# Sequence changes in a minibinder against a histidine phosphatase family protein

The target is a histidine phosphatase family protein from a Saprospiraceae bacterium.

Target sequence: MKKLYLVRHAKSSWDDYTLPDEKRPLNSRGKRDAPVMAGVLTRKAPELAWLVSSPAKRAYTTAKVFAKDLGLTKEKLNRDARLYHASAHQIMHVIKETDDTIDEVAVFGHNPGMTDFLNRYTDGYVDNIPTCGLAIIHFDVEKWSGSDSKPGKLVEFLYPKMLGLF

Starting binder sequence: MTEDEKLKKRANDLVKEMADEYKSGELSEEEVLKFLEKGKKDPKVAKMWDFVLEEVGKNPDLRKFKEKLDDQ

Modelled complex:
């Protein structure tokens, strides 16, 4: 059994139009939502100890909040440039490279690739993963390289609005 | 990459994220227009903003904003 925690970055700021997209920070809503959703994930996956993030500031900042809530050191949070605006296929490629001694991985990234990933590679369907949305996916496989051999099980789908944050 | 290719990539990445947040309801029409108007007025980003507005005009979810800005 391999477990994937798919997280769309928390809400970013559009206040500074001079910033490149990859440098846009979280806004106040994103800063509020990320700790709450991190707490949700920690309660559901207390043994989660491997995080991989897009290097975009909004994604990596979200991932750092989750890592802190899980009590993880820096070496457990990794950046992977392939996750920046990754397609569903590229997300699958990244997770298939995960060390097979690791049974649980969280990935932090962007739409539409994350929504497409959920709809393509799981037994579930959603119209959209909102910012700081969390999909919990189980692959009934021995190795990460087999994660696309059959549909994953969408165990849960959670997001800030559903929890009453706005 | 040439400087123009770098600016086009920056514009494409920005508009891609803007379109997604607008389509999902996380960015309002007012917020989109305000952002685009600010960059349009600033000569420091004029070349990049030419690429931004071109991509906005091509995007089915965003092109109405290009039309509104052109009517000014």
């Amino acid at each position: 059994m391999k477990k994937l925690y798919l997280v769309r970055h928390a809400k970013s700021s559009w206040d500074d139009y001079t910033l490149p997209d990859e440098k846009r920070p979280l806004n106040s809503r994103g800063k509020r939502d990320a700790p709450v959703m991190a707490g949700v994930l920690t309660r559901k996956a207390p043994e989660l100890a491997w995080l991989v993030s897009s290097p975009a500031k909004r994604a990596y900042t979200t991932a750092k909040v989750f890592a802190k809530d899980l009590g993880l050191t820096k070496e457990k949070l990794n950046r992977d440039a392939r996750l920046y605006h990754a397609s569903a296929h590229q997300i699958m490629h990244v997770i298939k490279e995960t060390d097979d001694t690791i049974d649980e991985v969280a990935v932090f990234g962007h739409n539409p690739g994350m929504t497409d990933f959920l709809n393509r590679y799981t037994d579930g369907y959603v119209d959209n993963i909102p910012t700081c949305g969390l999909a919990i996916i189980h692959f009934d496989v021995e190795k990460w390289s087999g994660s696309d051999s059959k549909p994953g099980k969408l165990v849960e789908f959670l997001y800030p609005k559903m929890l009453g944050l706005f | 990459m040439t400087e123009d290719e770098k600016l086009k990539k920056r514009a494409n990445d920005l508009v891609k994220e803007m379109a997604d947040e607008y389509k999902s309801g996380e960015l309002s029409e007012e917020e989109v227009l305000k952002f685009l108007e600010k960059g349009k007025k600033d000569p420091k980003v004029a070349k990049m903003w030419d690429f931004v507005l071109e991509e906005v005009g091509k995007n089915p979810d965003l092109r109405k904003f290009k039309e509104k800005l052109d009517d000014q």

The structures described here are computed models, and every reported effect rests on a structure prediction model's estimate of the interface, not on a measurement.

## E26R

Provided E26R is present, the binder's hold on the target is predicted to loosen greatly, so the starting design remains the running best. Residue 26 lies in the loop after the binder's first helix. Glu26 forms salt bridges with the target's Arg8 and Arg29, and its side chain hydrogen-bonds to Thr131, including that residue's backbone. Its own backbone also hydrogen-bonds to the target's Lys11. With Arg26, the model no longer places the residue reliably, so no replacement contacts can be read. A likely reason is charge: arginine brings a positive group to a pocket already lined with the target's Arg8, Lys11 and Arg29.

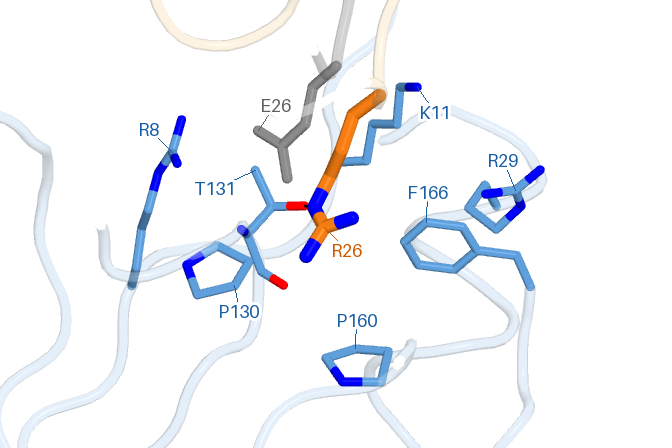
Close-up of E26R, with the old side chain in gray, the new one in orange and target residues, including Arg8, Lys11, Arg29 and Thr131, in blue. The close-ups each come from a single predicted structure, whose polar contacts are dashed; the discussion ignores those that don't recur across predictions.

## R10M + M18L + S24D

In the R10M + M18L + S24D variant, the interaction with the target is predicted to be about as strong as before, and the running best is kept unchanged. All three positions are in the first helix. Met10 rests against the target's Pro20, as Arg10 does, and Leu18 keeps Met18's contact with the target's Trp14. Ser24 is only marginally near the target's Arg8 and Asn128, whereas Asp24 forms a salt bridge with Arg8 and lies against Asn128.

Elsewhere, the binder's Glu17 gains a salt bridge with the target's Arg24, Glu26 exchanges Arg8 for Lys11, and Glu21 gives up Lys11. The near-neutral result may reflect this reshuffling, in which acidic binder residues largely trade partners among the same basic target residues.

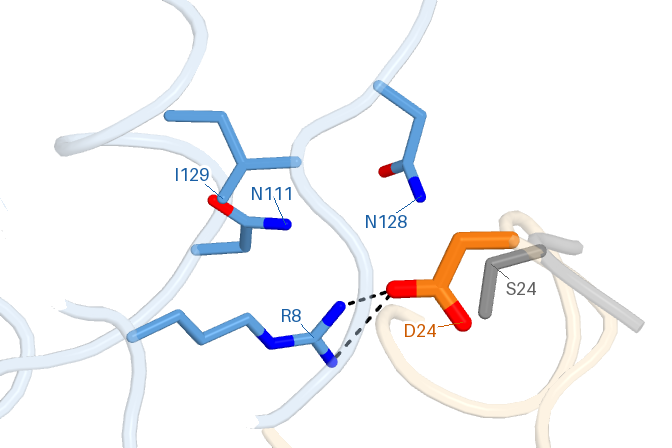
Close-up of S24D, with the target's Arg8, Asn111, Asn128 and Ile129 drawn.

## S24D + F35Y + K38R

Assuming the binder acquires S24D + F35Y + K38R, the complex with the target is expected to be more stable, and this mutant becomes the running best. Asp24 again forms a salt bridge with the target's Arg8. In the second helix, Tyr35 keeps Phe35's contacts with the target's Trp14 and Tyr17. Arg38 stays against Tyr17, as Lys38 does, and adds a hydrogen bond to the backbone of the target's Asp15.

The surroundings also shift. Glu17 gains a hydrogen bond to the target's His85 but comes close to the like-charged Asp21, and Glu21 exchanges Lys11 for Arg24. Leu14 loses its contact with Trp14, and Asp20 its salt bridge with Arg8. The added polar contacts plausibly help, but the three changes arrive together and none can be credited alone. S24D has already appeared in other company without a clear gain.

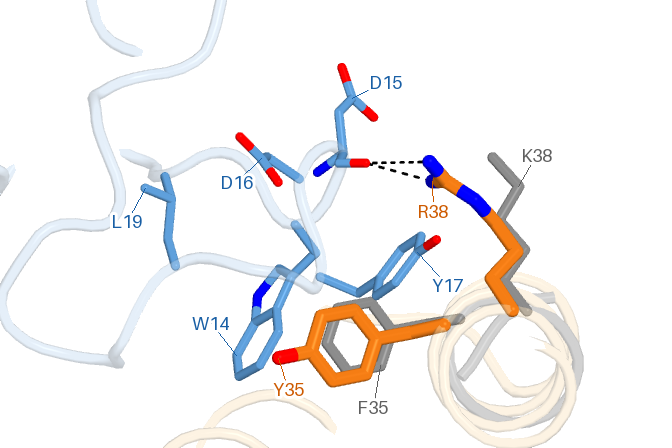
Close-up of F35Y and K38R, with the target's Trp14, Asp15, Asp16, Tyr17 and Leu19 drawn.

## D13E + D24S + R38K

Introducing D13E + D24S + R38K into the binder is predicted to decrease its affinity for the target greatly, and the running best stands. In the first helix, Asp13 lies against the target's Tyr84, although close to the like-charged Glu22. Glu13 has only a marginal approach to Asp21. Ser24 loses the salt bridge that Asp24 makes with the target's Arg8. Lys38 retains both of Arg38's contacts, with Tyr17 and with the backbone of Asp15.

Glu17 also loses its hydrogen bond to His85, and Glu21 its salt bridge with Arg24. There are gains too: Arg10 hydrogen-bonds to the backbone of the target's Tyr17, the backbone of Tyr35 hydrogen-bonds to that same residue, and Leu14 exchanges Asp21 for Trp14. Removing the negative charge opposite Arg8 may contribute to the decline, but the trial does not separate the three changes.

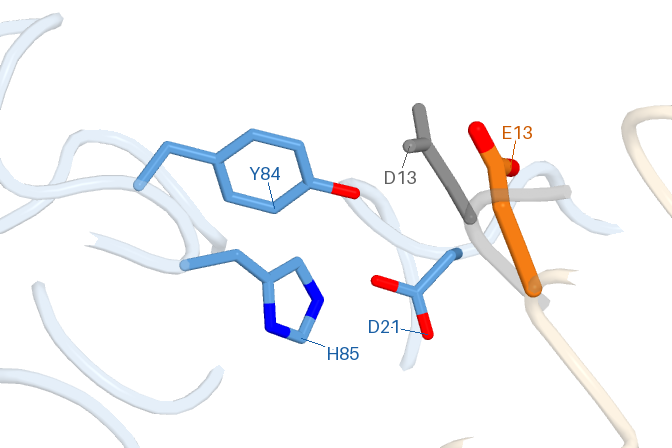
Close-up of D13E, with the target's Asp21, Tyr84 and His85 drawn.

## D20N

Provided D20N is present, the binder's hold on the target is predicted to tighten, and the change is carried forward in a new running best. Residue 20 is in the first helix. In the running best up to this point, Asp20 is only marginally near the target's Asn111 and Pro112. Asn20 forms a hydrogen bond to the backbone of Asn111, and the binder's Glu17 gains a contact with the target's Asp21. A neutral amide may suit this spot better than a charged carboxylate, which has no salt-bridge partner here. Because this is a single change, the predicted gain belongs to it.

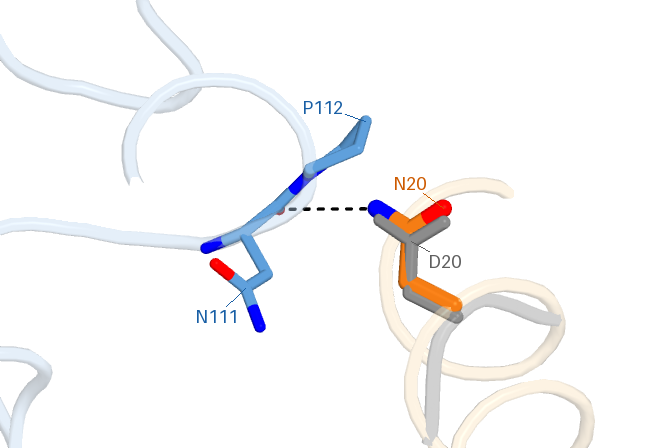
Close-up of D20N, with the target's Asn111 and Pro112 drawn.

## L14A + E26Y

In the L14A + E26Y variant, the interaction with the target is predicted to be greatly weakened, and the running best is retained. Leu14, in the first helix, lies against the target's Asp21. Glu26 now has a salt bridge with Lys11, along with its backbone hydrogen bond to that residue and its side-chain hydrogen bonds to Thr131. Neither Ala14 nor Tyr26 is placed dependably by the model, so their contacts cannot be compared. Tyrosine carries no negative charge to pair with Lys11, which may explain part of the loss and agrees with the result for E26R. The share due to L14A remains unknown.

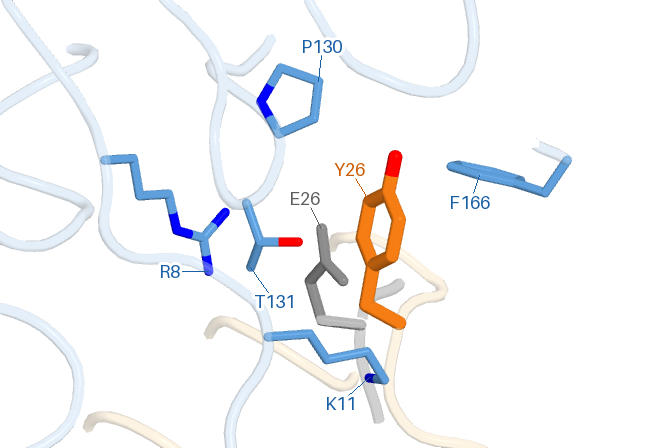
Close-up of E26Y, with the target's Arg8, Lys11, Pro130, Thr131 and Phe166 drawn.

## E17K + D42P

Assuming the binder acquires E17K + D42P, the complex with the target is expected to be much less stable, so neither change is kept. Glu17 sits in the first helix, among many target residues. It forms a salt bridge with Arg58, hydrogen-bonds to His9 and His85, and touches Trp14 and Asp21, despite sharing a negative charge with the latter. Asp42, in the loop after the second helix, hydrogen-bonds to the target's Tyr17 and lies against it. The model gives no trustworthy position for either replacement. Lysine would set a positive charge facing Arg58, a probable source of repulsion, though D42P may also contribute.

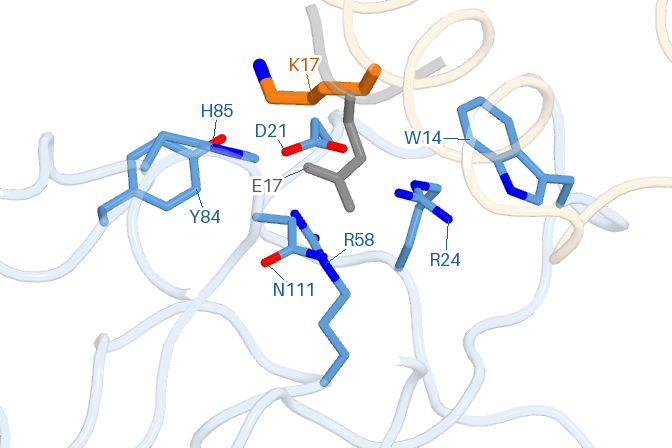
Close-up of E17K, with the target's Trp14, Asp21, Arg24, Arg58, Tyr84, His85 and Asn111 drawn.

## G39Y

Introducing G39Y into the binder is predicted to decrease its affinity for the target greatly, and the running best is unchanged. Gly39, near the end of the second helix, comes only marginally close to the target's Tyr17. Tyr39 settles against Tyr17 and hydrogen-bonds to its backbone. Elsewhere, Leu14 gains contact with Trp14, and Asp24 a hydrogen bond to Asn111, while the binder's Tyr35 loses its contact with Tyr17. The bulky new side chain may displace Tyr35, but on balance the contacts increase and do not account for so large a predicted loss.

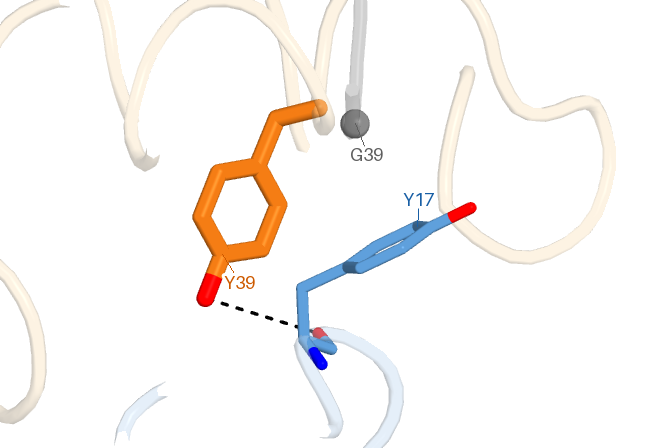
Close-up of G39Y, with the target's Tyr17 drawn.

## N20F + E26D + V45Q

Provided N20F + E26D + V45Q is present, the binder's hold on the target is predicted to loosen greatly, and the running best stays in place. Phe20 lies against the target's Asn111 and Pro112 but loses Asn20's hydrogen bond to the backbone of Asn111. Asp26 keeps the hydrogen bonds to Lys11 and Thr131, yet not the salt bridge with Lys11. In the loop before the third helix, Val45 lies against the target's Tyr17, while Gln45 is only marginally near Tyr17 and Thr18.

Further contacts disappear: Glu17 with Asp21, Asp24 with Asn128, and the hydrogen bond from Asp42 to Tyr17. Aspartate's shorter side chain may fall short of Lys11, but the loss cannot be divided among the three changes.

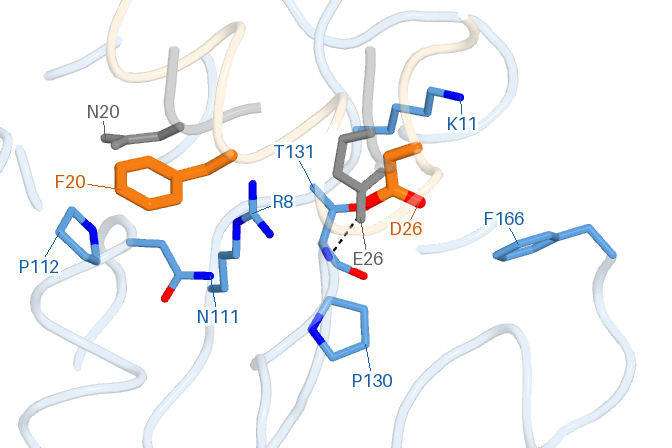
Close-up of E26D and N20F, with the target's Arg8, Lys11, Asn111, Pro112, Pro130, Thr131 and Phe166 drawn.

## K16F + E31Q

In the K16F + E31Q variant, the interaction with the target is predicted to be strengthened, and both changes enter a new running best. Lys16, in the first helix, lies against the target's His85. Phe16 keeps that contact and adds one with Pro112. Residue 31, in the second helix, has no lasting contact with the target as either glutamate or glutamine. The extra nonpolar, aromatic surface at position 16 is therefore the likelier source of the gain, although the two changes are not tested apart.

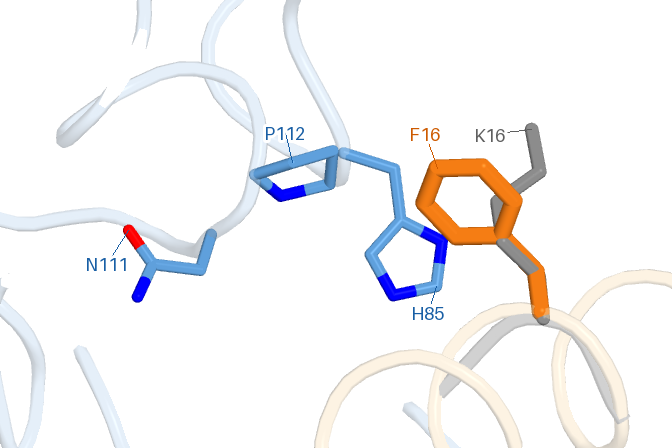
Close-up of K16F, with the target's His85, Asn111 and Pro112 drawn.

## F16L + E17Y

Assuming the binder acquires F16L + E17Y, the complex with the target is expected to be much less stable, and the running best keeps Phe16 and Glu17. Those residues respectively touch His85 and Pro112, and join Arg58, His9 and His85 through a salt bridge and hydrogen bonds. The model does not settle on a position for Leu16 or Tyr17 of the binder. An uncharged tyrosine cannot replace the salt bridge with Arg58, which may explain much of the decline. This agrees with E17K + D42P, but here too a second change is present, and the effect of F16L alone is unresolved.

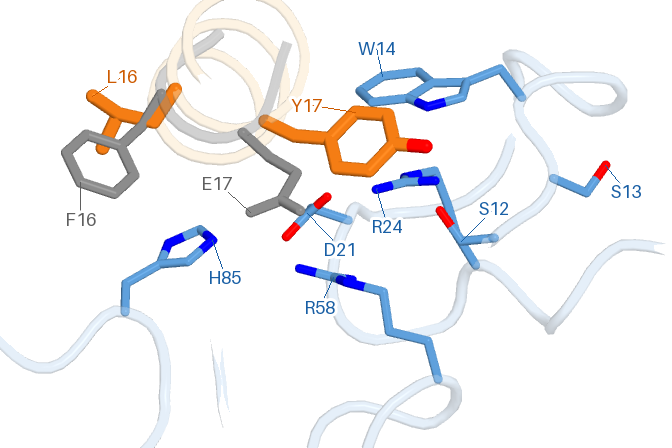
Close-up of E17Y and F16L, with the variant laid onto the earlier design's pose and the target's Trp14, Asp21, Arg24, Arg58 and His85 among the residues drawn.

## R38E

Introducing R38E into the binder is predicted to leave its affinity for the target about the same, and Arg38 stays in the running best. Glu38 loses the hydrogen bond to the backbone of the target's Asp15 but still lies against Tyr17. The surviving contact with Tyr17 may matter more here than the charge of the side chain.

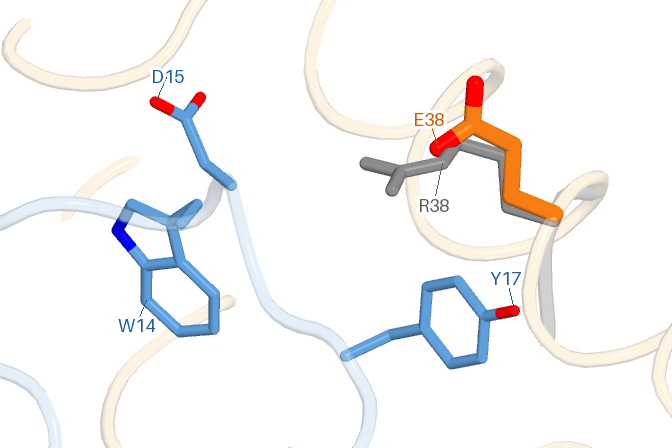
Close-up of R38E, with the target's Trp14, Asp15 and Tyr17 drawn.

## G39V

Provided G39V is present, the binder's hold on the target is predicted to loosen, and the running best retains Gly39. Val39 gains a contact with the target's Tyr17, but the binder's Val45 loses its own contact with that residue. One contact thus replaces another, which does not fully explain the decline. As with G39Y, added bulk at this position may disturb neighbouring contacts.

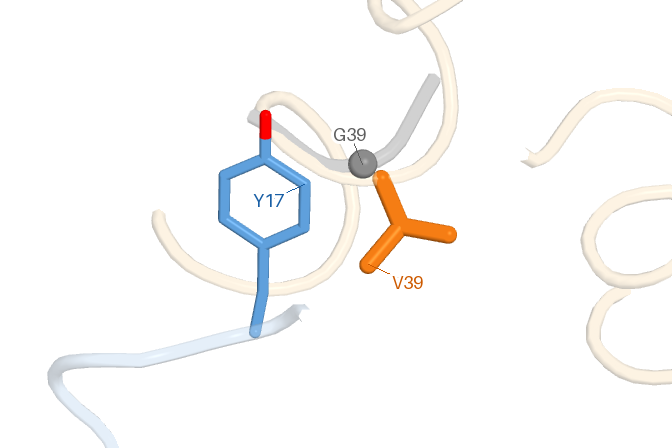
Close-up of G39V, with the target's Tyr17 drawn.

## D13G + E21Q + M48Q

In the D13G + E21Q + M48Q variant, the interaction with the target is predicted to be roughly preserved, and the running best is not replaced. Gly13 gives up Asp13's contact with Tyr84, but also its like-charged closeness to Glu22. In the same helix, Gln21 keeps Glu21's hydrogen bond and contact with Trp14 while losing the salt bridge with Arg24. Gln48, in the third helix, loses Met48's already faint approach to Tyr17. The salt bridge with Arg24 may therefore add little, although opposing effects among the three changes could cancel.

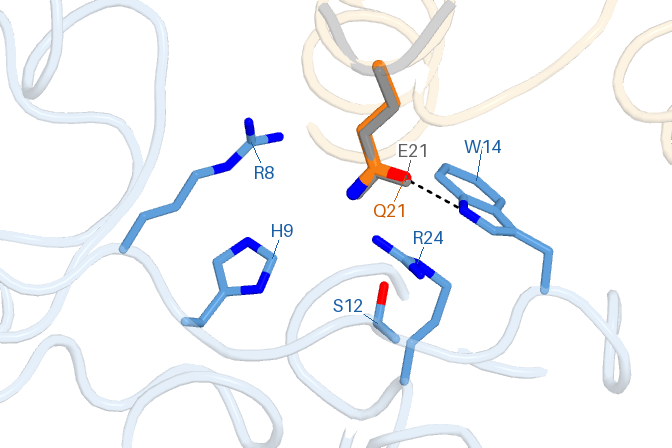
Close-up of E21Q, with the target's Arg8, His9, Ser12, Trp14 and Arg24 drawn.

## L14N + L27Q

Assuming the binder acquires L14N + L27Q, the complex with the target is expected to be less stable, and both leucines remain in the running best. There, Leu14 touches the target's Trp14 and Asp21, and Leu27, in the loop after the first helix, lies against Trp14. Asn14 gains hydrogen bonds to the backbones of Leu19 and Asp21 but loses Trp14, and Gln27 is only marginally near Trp14 and Lys11. Glu17 also loses contact with Asp21, and Glu21 its salt bridge with Arg24. Polar side chains probably suit the broad, largely nonpolar surface of Trp14 less well than leucine does.

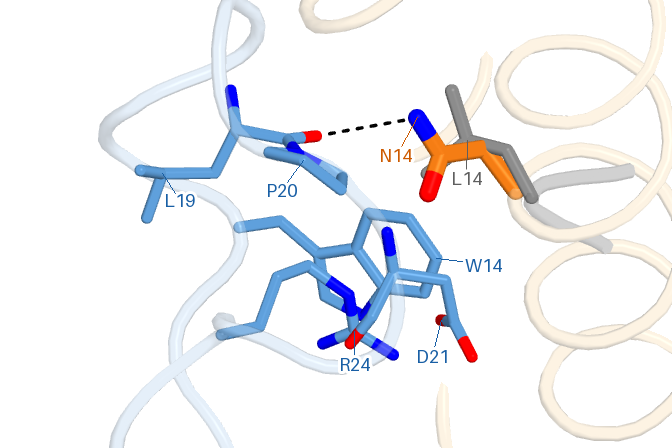
Close-up of L14N, with the target's Trp14, Leu19, Pro20, Asp21 and Arg24 drawn.

## D13H + Y35I

Introducing D13H + Y35I into the binder is predicted to decrease its affinity for the target, so the running best persists. His13 keeps the contact with Tyr84 and hydrogen-bonds to Glu22, where Asp13 has only a like-charged neighbour. Ile35 keeps Tyr35's contact with Trp14 but loses the one with Tyr17. The local contacts at position 13 look improved, so the loss of an aromatic side chain at position 35 is the likelier cause, though the pair is not separated.

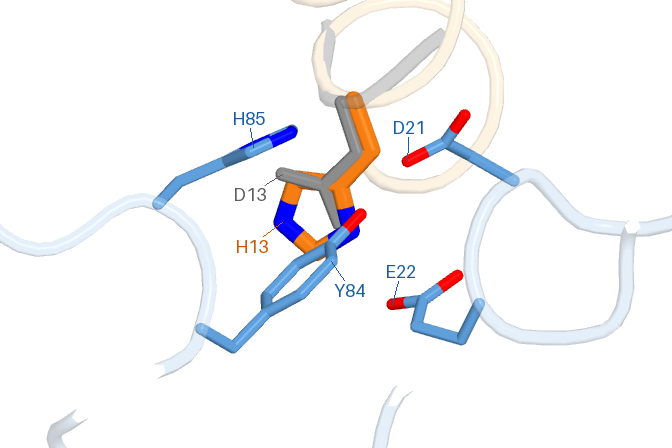
Close-up of D13H, with the target's Asp21, Glu22, Tyr84 and His85 drawn.

## R10M + L14A + D42F

Provided R10M + L14A + D42F is present, the binder's hold on the target is predicted to loosen greatly, and none of these changes is adopted. Met10 still rests against Pro20. Ala14 is only marginally near Trp14 and Asp21, both of which Leu14 touches firmly. Phe42 remains against the target's Tyr17 but loses Asp42's hydrogen bond to it. Glu26 gains a salt bridge with Arg29, which evidently does not compensate. Alanine is probably too small to fill leucine's place, but D42F may share in the loss.

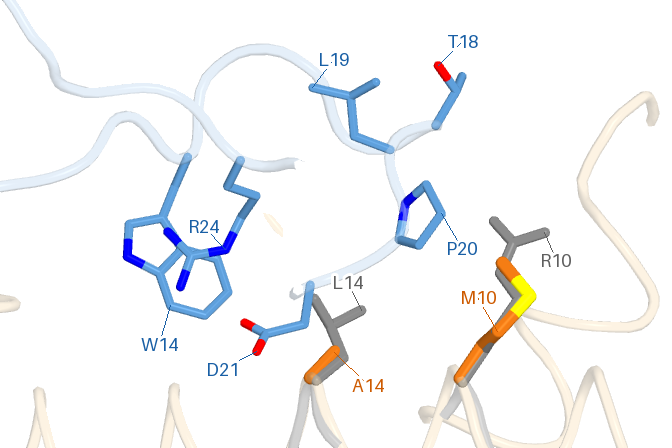
Close-up of L14A and R10M, with the target's Trp14, Thr18, Leu19, Pro20, Asp21 and Arg24 drawn.

## R10V + Y35K

In the R10V + Y35K variant, the interaction with the target is predicted to be greatly weakened, and the running best is left as it was. Val10 keeps the contact with Pro20. Lys35 still touches Trp14 but not Tyr17, and Glu26 loses one of its hydrogen bonds to Thr131. Replacing an aromatic residue with a charged, flexible one likely harms the contact with Tyr17, in line with D13H + Y35I, although R10V is not tested alone.

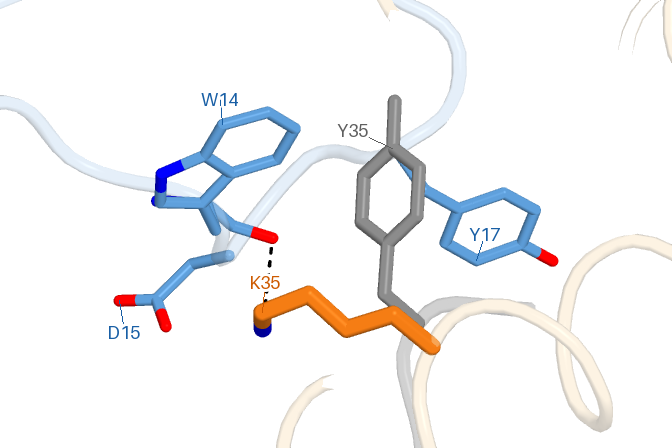
Close-up of Y35K, with the target's Trp14, Asp15 and Tyr17 drawn.

## The final design

The overall best is the mutant formed when K16F + E31Q joins the earlier S24D + F35Y + K38R and D20N. Its predicted hold on the target is far stronger than that of the starting design, and the model places its interface with confidence.

Final binder sequence: MTEDEKLKKRANDLVFEMANEYKDGELSEEQVLKYLERGKKDPKVAKMWDFVLEEVGKNPDLRKFKEKLDDQ

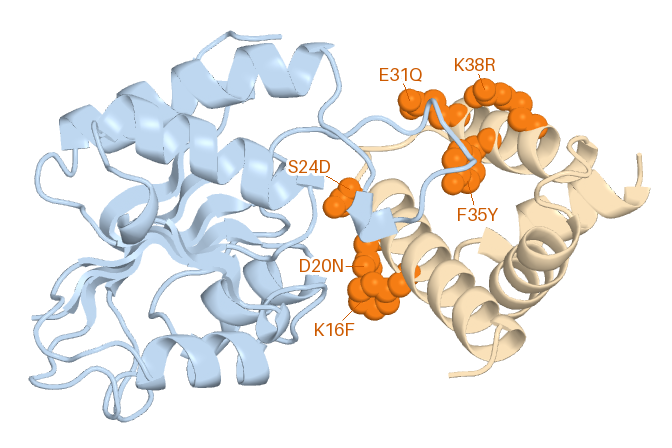
The whole final complex, with the target in pale blue, the binder in pale orange, and the side chains that differ from the start shown as orange spheres.

## What this target wants from a binder

The predictions favor a first helix that combines acidic, amide and nonpolar side chains, each opposite a suitable part of the target. Glutamate at position 26 has the clearest support: E26R alone is predicted to be very harmful near Lys11, Arg8 and Arg29, and the variants with tyrosine or aspartate also fall, though in company. Glutamate at position 17, facing Arg58 and two histidines, appears similarly important, but both of its replacements come with a second change. Aspartate at position 24 suits Arg8, with its separate contribution unproven.

At position 20, asparagine is favored over aspartate by a single change, and phenylalanine appears only in a weaker combination. An aromatic residue at position 16 suits His85 and Pro112. Leucine at position 14 suits Trp14 and Asp21; alanine and asparagine occur only in weaker mutants, always alongside other changes.

In the second helix, position 35 favors an aromatic side chain that reaches both Trp14 and Tyr17. Position 39 should stay small, since valine and tyrosine each weaken the predicted complex on their own. Position 38 is more tolerant: even glutamate is nearly neutral there. Position 10 keeps its contact with Pro20 as arginine, methionine or valine, so its identity seems less critical.

The predictions therefore advise against positive charge near the target's basic cluster, polar or undersized replacements against Trp14, and added bulk at position 39. They also caution that a new contact is not a gain in itself, as both changes at position 39 show.